Biochemist: How does a nanobody grip a helical surface where glycines and nonpolar side chains lie beside charged ones? That is the problem at this site on a bacterial YbjN domain-containing protein.

The target is: MNNLLWDLVAVTTTSWAADADSGVVWAGEFDGRRGVRLVQDCRDATTVWFETGDITLRFDAHLFGRTDDVDLQRRFLKFNHKSWPVAVSFDRREDVYLTGRIPAAAVDADMLGVIVGAIHDGVERLFPHCLAAARRGRETSR

The starting nanobody is: QVQLVETGGGLVQPGGSLRLSCTASGFTSSSYGMTWYRQAPGKQRELVAVIQRIVGATNYTDSVRGRFTISRDNTKNMVYLQMNSLKPEDTAVYYCNVYNSDSWGQGTQVTVSS

In silico complex, binder last:
Amino acid sequence: MNNLLWDLVAVTTTSWAADADSGVVWAGEFDGRRGVRLVQDCRDATTVWFETGDITLRFDAHLFGRTDDVDLQRRFLKFNHKSWPVAVSFDRREDVYLTGRIPAAAVDADMLGVIVGAIHDGVERLFPHCLAAARRGRETSR
Amino acid sequence: QVQLVETGGGLVQPGGSLRLSCTASGFTSSSYGMTWYRQAPGKQRELVAVIQRIVGATNYTDSVRGRFTISRDNTKNMVYLQMNSLKPEDTAVYYCNVYNSDSWGQGTQVTVSS
Repeated sequence: MNNLLWDLVAVTTTSWAADADSGVVWAGEFDGRRGVRLVQDCRDATTVWFETGDITLRFDAHLFGRTDDVDLQRRFLKFNHKSWPVAVSFDRREDVYLTGRIPAAAVDADMLGVIVGAIHDGVERLFPHCLAAARRGRETSR
Repeated sequence: QVQLVETGGGLVQPGGSLRLSCTASGFTSSSYGMTWYRQAPGKQRELVAVIQRIVGATNYTDSVRGRFTISRDNTKNMVYLQMNSLKPEDTAVYYCNVYNSDSWGQGTQVTVSS
């Protein structure tokens, strides 16, 4: 556990949640992770989780449930080609996440803002396509 | 679709200042972060500055850090680029854009004459 990195993340995320103009409506912790809740236009919200390690800061946000839609999966790969610091990935259950990790030594408050901004914009860009693919799958399986 | 209009460019001497403005309109313009890019003749378009939709986070390419400032007025849906201590290598057409979009405006020319 990196106490200095944790304190930076905790102080920064708390300050965002206290700022009515930030677009962050909650910050807190659960099970050794620091969370922030971001407002979205394409859906109600996104929760971003930070995990601080000695070597890296890890971060993730749930994007969508499992998809078998090949065109959507190709869209994820095309998104990843241009994207930093997050990429689209699947977890063990094949739920879709925006995830990333960066060296702990590279993290300051501005970088934390870049991370949550990239997640916010990634969700805005991709989530509508996830919904469209899910609707196509239901229509073809009838 | 997003429509982007850049203004505020001009001819300026080295060491001078300019303020660029970007007006974005369209269905999704207020949902994203905004960026400034520039393109000098014969070169690829390069990122200059970014301001995020949430938390107000900003970042800059190294060649402009400390000289340029990106800002946003959410009530007017406008984004600005304050350029100080201008150098001849800053000469380019400047474009604003919505994060990771293929939509581009006409840009605004900045010329720094030595």

Structural biologist: Every structure and binding outcome here is computed, not measured. Numbering runs sequentially along each chain, without an antibody scheme. Initially, the binder's CDR2 loop lies against the target helix around G113, G117 and H120, while CDR1 and CDR3 meet the charged patch around D121 and R125. Each trial alters the working design, meaning the best so far.

Biochemist: What does S31E in CDR1 do?

Structural biologist: It is predicted to weaken binding. Serine hydrogen-bonds to target D41, so glutamate might be repelled there, but the mutant cannot be placed reliably enough to tell.

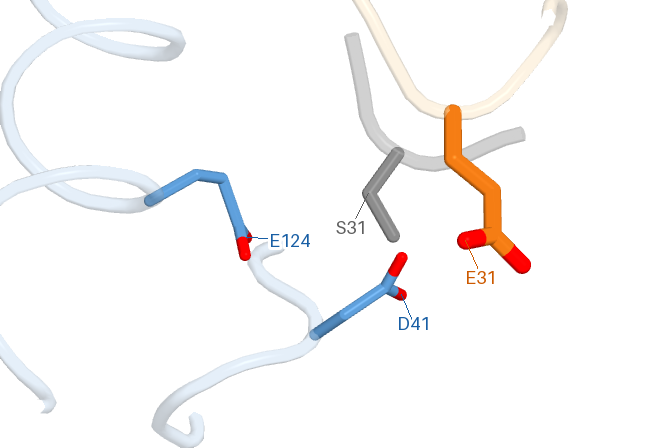
S31E near target D41 and E124, with the old side chain gray, the new one orange and target residues blue. In every panel, a dashed line is a polar contact in that particular model; some don't hold up in repeat predictions, and the text doesn't count them.

Biochemist: And V55F/V98D/S101Q, across CDR2 and CDR3?

Structural biologist: The modelled interaction gets weaker. Binder V55 nestles against target W16, G113 and V116, while V98 and S101 only graze target R125. The mutant's position is uncertain, and no single mutation can be blamed.

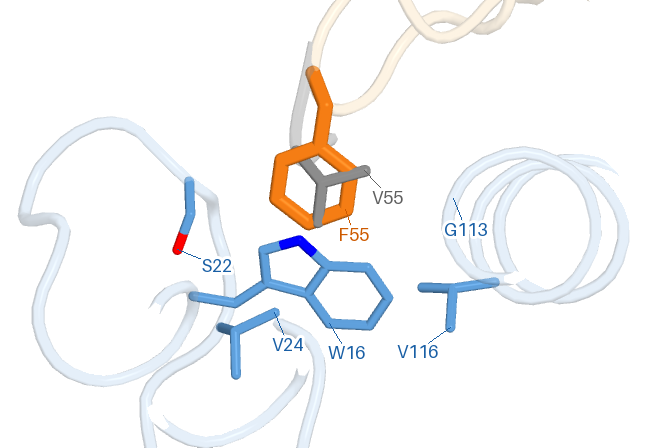
V55F with target W16, S22, V24, G113 and V116.

Biochemist: What about removing a CDR2 charge with R53Q?

Structural biologist: Predicted binding is about the same, so arginine stays. Either side chain rests against target H120, suggesting that this contact needs no positive charge.

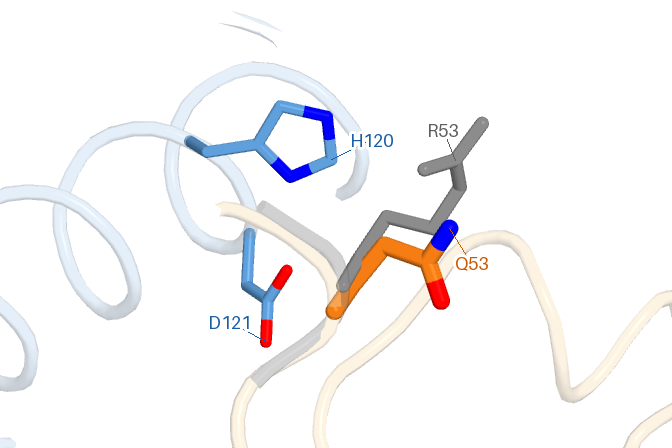
R53Q with target H120 and D121.

Biochemist: How does its neighbour Q52Y fare?

Structural biologist: It is predicted to boost binding greatly, and joins the working design. Glutamine lies against target G117 alone, whereas tyrosine spreads over V114, G117, A118 and D121, although binder Y32 loses its D121 contact. Glycine leaves a helix face open, and a flat ring probably covers that space well.

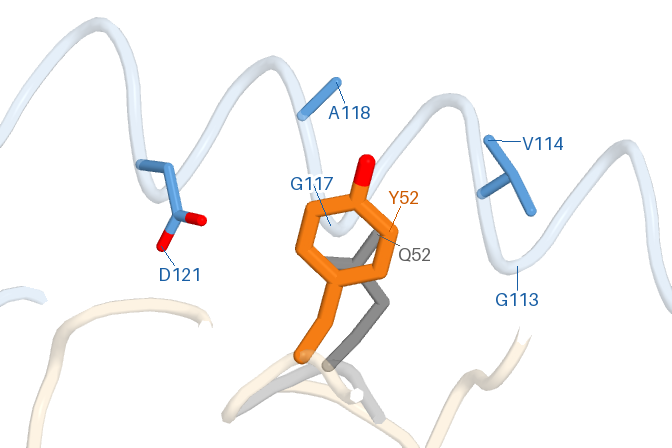
Q52Y with target G113, V114, G117, A118 and D121.

Biochemist: What happens with Y99W in CDR3?

Structural biologist: The modelled interaction hardly changes, and tyrosine remains. The ring contact shifts from target R125 to D121, while the backbone hydrogen bond to R125 persists. It looks like an even trade.

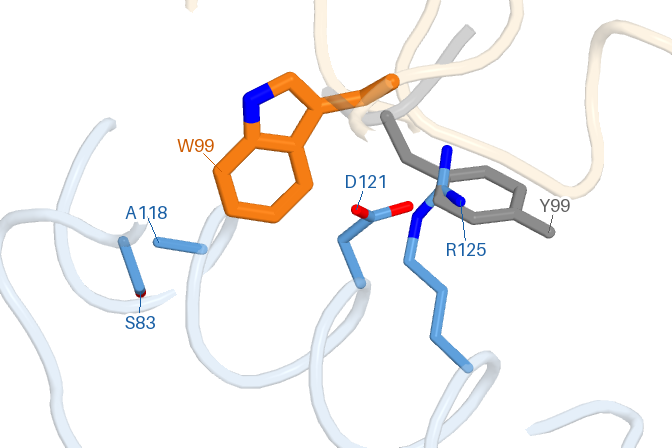
Y99W with target S83, A118, D121 and R125.

Biochemist: And S31D in CDR1?

Structural biologist: It is expected neither to help nor to hurt appreciably, so serine stays. Aspartate gives up the hydrogen bond to target D41 and finds no lasting partner. Binder G33 also loses its bond to target D121, and binder Y99 replaces Y32 against target E124. The D41 bond appears dispensable.

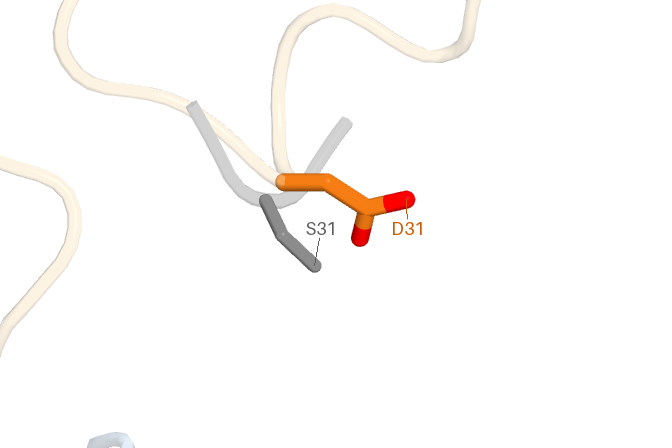
S31D, with the old binder superimposed on the new pose.

Biochemist: What does A57L do in CDR2?

Structural biologist: Predicted binding is far weaker. Alanine sits against target G113, where leucine may lack room, though there is no dependable model of this mutant complex to show it.

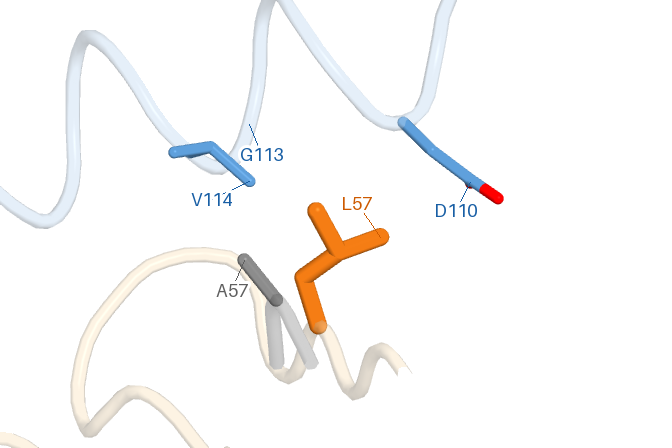
A57L with target D110, G113 and V114.

Biochemist: How about Y99I?

Structural biologist: That is predicted to strengthen binding, and it is carried forward. Isoleucine keeps the backbone hydrogen bond to target R125 but loses tyrosine's packing there. Over in CDR2, I54 exchanges target G23 for L38, and V55 settles against target S22. The local contacts don't explain the gain, so perhaps the nanobody seats better overall.

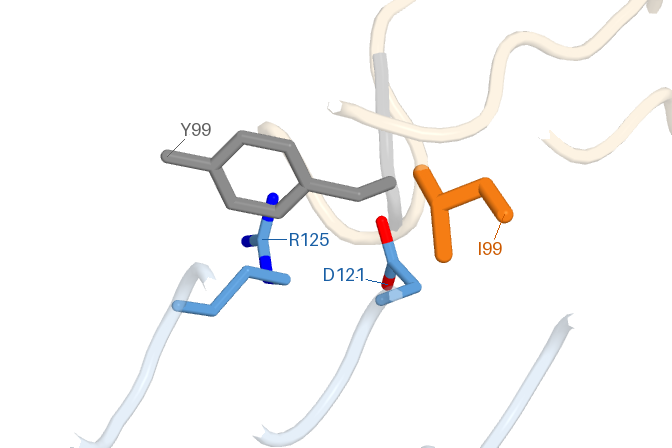
Y99I with target D121 and R125.

Biochemist: What comes of G33A/N59L/N100Y, one mutation in each loop?

Structural biologist: The modelled interaction gets stronger, and all three enter the working design. A33 keeps the backbone hydrogen bond to target D121 and adds packing against it. L59 touches target V114, as asparagine does. Where N100 meets only target K82, Y100 lies against F79, K82 and S83, with a backbone hydrogen bond to K82. This trial alone cannot divide the credit.

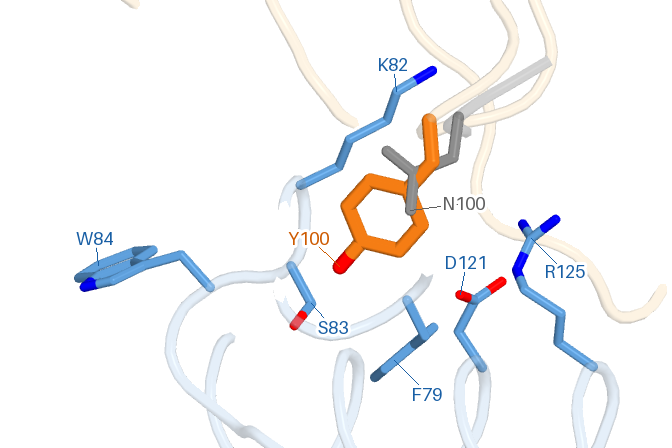
N100Y with target F79, K82, S83, W84, D121 and R125.

Biochemist: What about Y52K?

Structural biologist: It is predicted to diminish binding sharply. Lysine still reaches target G117 and forms a salt bridge with D121, but abandons V114 and A118. Binder A33 also loses its hold on D121. A charge pair, which must compete with water, apparently cannot replace the ring's broad coverage.

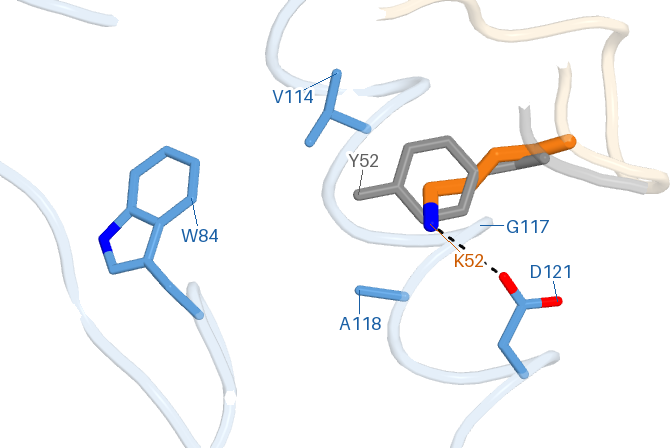
Y52K with target W84, V114, G117, A118 and D121.

Biochemist: And Y32F/Y52N/I99N?

Structural biologist: Together they are expected to hurt badly. F32 adds a contact with target D121, N99 hydrogen-bonds to that residue, and N52 bonds to the backbone of target G113. However, position 52 lets go of target V114 and A118, and binder S31 and A33 lose contacts. Losing the ring is a plausible cause, given Y52K, but it isn't isolated here.

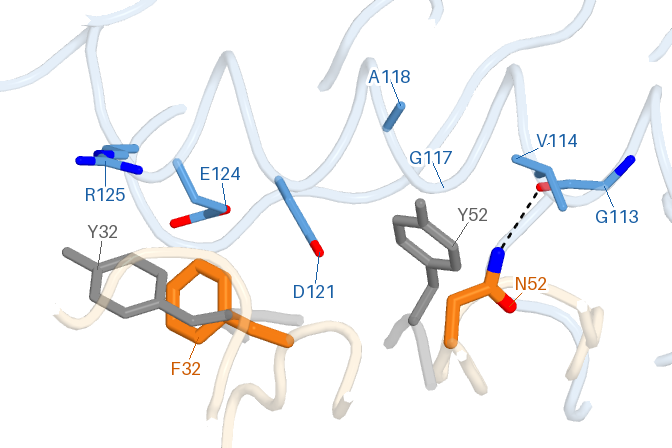
Y52N and Y32F with target G113, V114, G117, A118, D121, E124 and R125.

Biochemist: What does V55N do?

Structural biologist: Predicted binding becomes much weaker. Asparagine preserves the main-chain hydrogen bond with target S22 and the W16 contact, but loses valine's packing against S22, G113 and V116. A new salt bridge from binder R53 to target D41 doesn't compensate. This largely nonpolar niche probably suits a polar amide poorly.

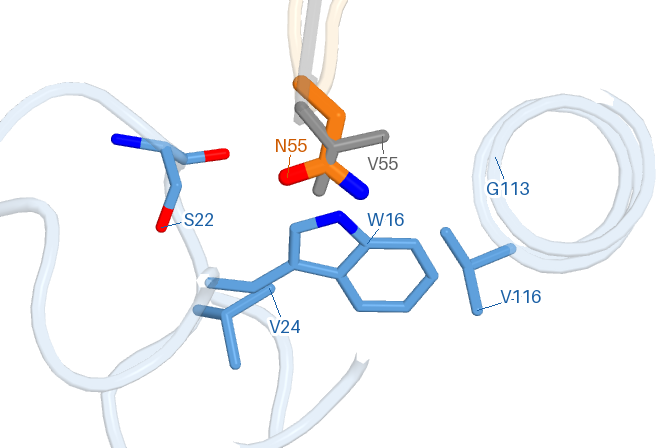
V55N with target W16, S22, V24, G113 and V116.

Biochemist: How does V55M/V98D/Y100E compare with the working design?

Structural biologist: The modelled interaction gets far weaker. M55 gains target V24 but loses G113. D98 forms a salt bridge with target R125, while binder I99 loses its backbone bond to that arginine. E100 keeps target F79 and the backbone bond to K82, but trades packing on K82 and S83 for R125. Again a new salt bridge accompanies a loss, though any of the three could be responsible.

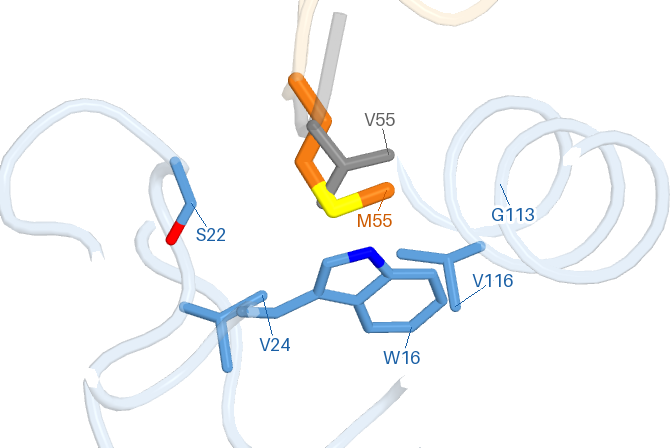
V55M with target W16, S22, V24, G113 and V116.

Biochemist: And S31N?

Structural biologist: Predicted binding is essentially unchanged, so serine is retained. Asparagine merely brushes target D41, without serine's hydrogen bond or its contact with target E124, while binder R53 pairs with D41. Since aspartate is tolerated too, neither the lost bond nor charge alone seems to explain S31E. Glutamate's extra length may matter.

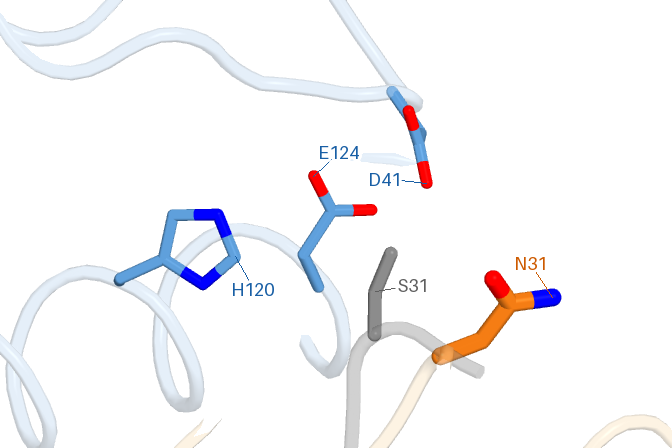
S31N with target D41, H120 and E124.

Biochemist: What does A57L do in the present working design?

Structural biologist: It is again predicted to weaken binding greatly. Leucine touches target V114 as well as G113, but binder Y52 loses target A118, I54 loses G117, and A33 no longer presses on D121. The extra bulk seems to prop the nanobody away from the helix.

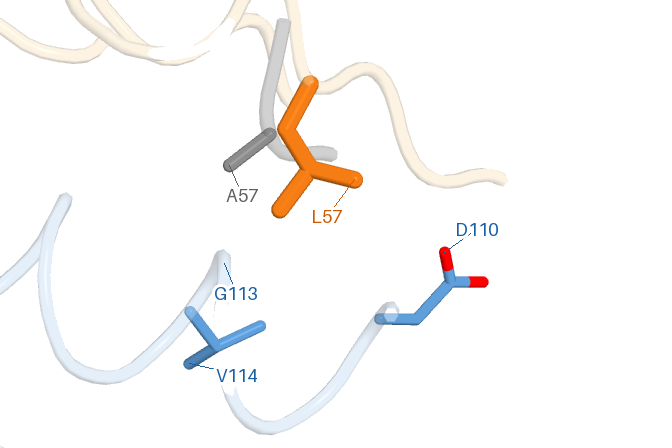
A57L with target D110, G113 and V114.

Biochemist: What about the reversion A33G?

Structural biologist: It is expected to hurt, so alanine stays. Glycine keeps the backbone hydrogen bond to target D121 but loses the packing, and binder L59 slips off target V114. This isolates one part of G33A/N59L/N100Y and suggests that alanine's methyl group contributes. The separate worth of L59 and Y100 remains unknown.

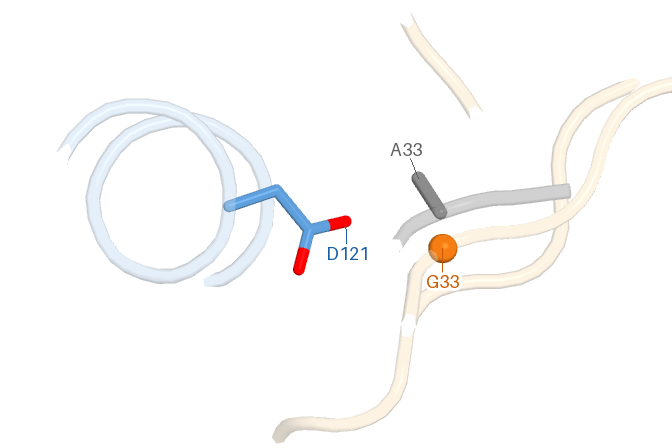
A33G with target D121.

Biochemist: Which design is best overall?

Structural biologist: The one carrying G33A/Q52Y/N59L/Y99I/N100Y. Its predicted binding is far stronger than that of the starting nanobody, and its interface is modelled with confidence.

Its sequence is: QVQLVETGGGLVQPGGSLRLSCTASGFTSSSYAMTWYRQAPGKQRELVAVIYRIVGATLYTDSVRGRFTISRDNTKNMVYLQMNSLKPEDTAVYYCNVIYSDSWGQGTQVTVSS

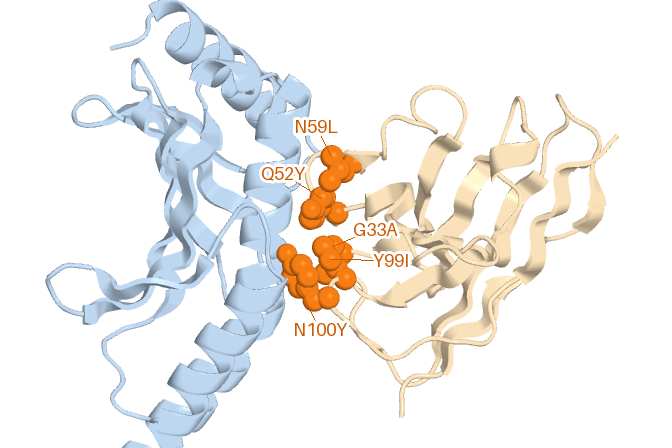
The whole final complex, with the target pale blue, the binder pale orange and side chains that differ from the start as orange spheres.

Biochemist: So what does this target want from a binder?

Structural biologist: The predictions favor a close, mostly nonpolar fit of CDR2 against the target helix. On the binder, that means an aromatic ring at 52 over target V114, G117 and A118, a compact hydrophobic valine at 55 beside target W16 and V116, and a small alanine at 57 facing target G113. Binder I54 adds contacts from target L38 to H120, though it is never varied.

At the charged patch, they favor alanine at binder position 33 and isoleucine at 99, whose backbones bond to target D121 and R125 respectively. Binder Y100 covers target F79, K82 and S83, and binder D102 forms a salt bridge with K82, but neither is tested alone. Positions 31 and 53 tolerate some polar replacements.

They argue against bulk at 57, a polar amide at 55, glutamate at 31 and giving up the ring at 52. Aspartate at 98 is suspect, although it appears only in combinations. At this site, salt bridges and hydrogen bonds gained at the expense of close packing are not expected to help.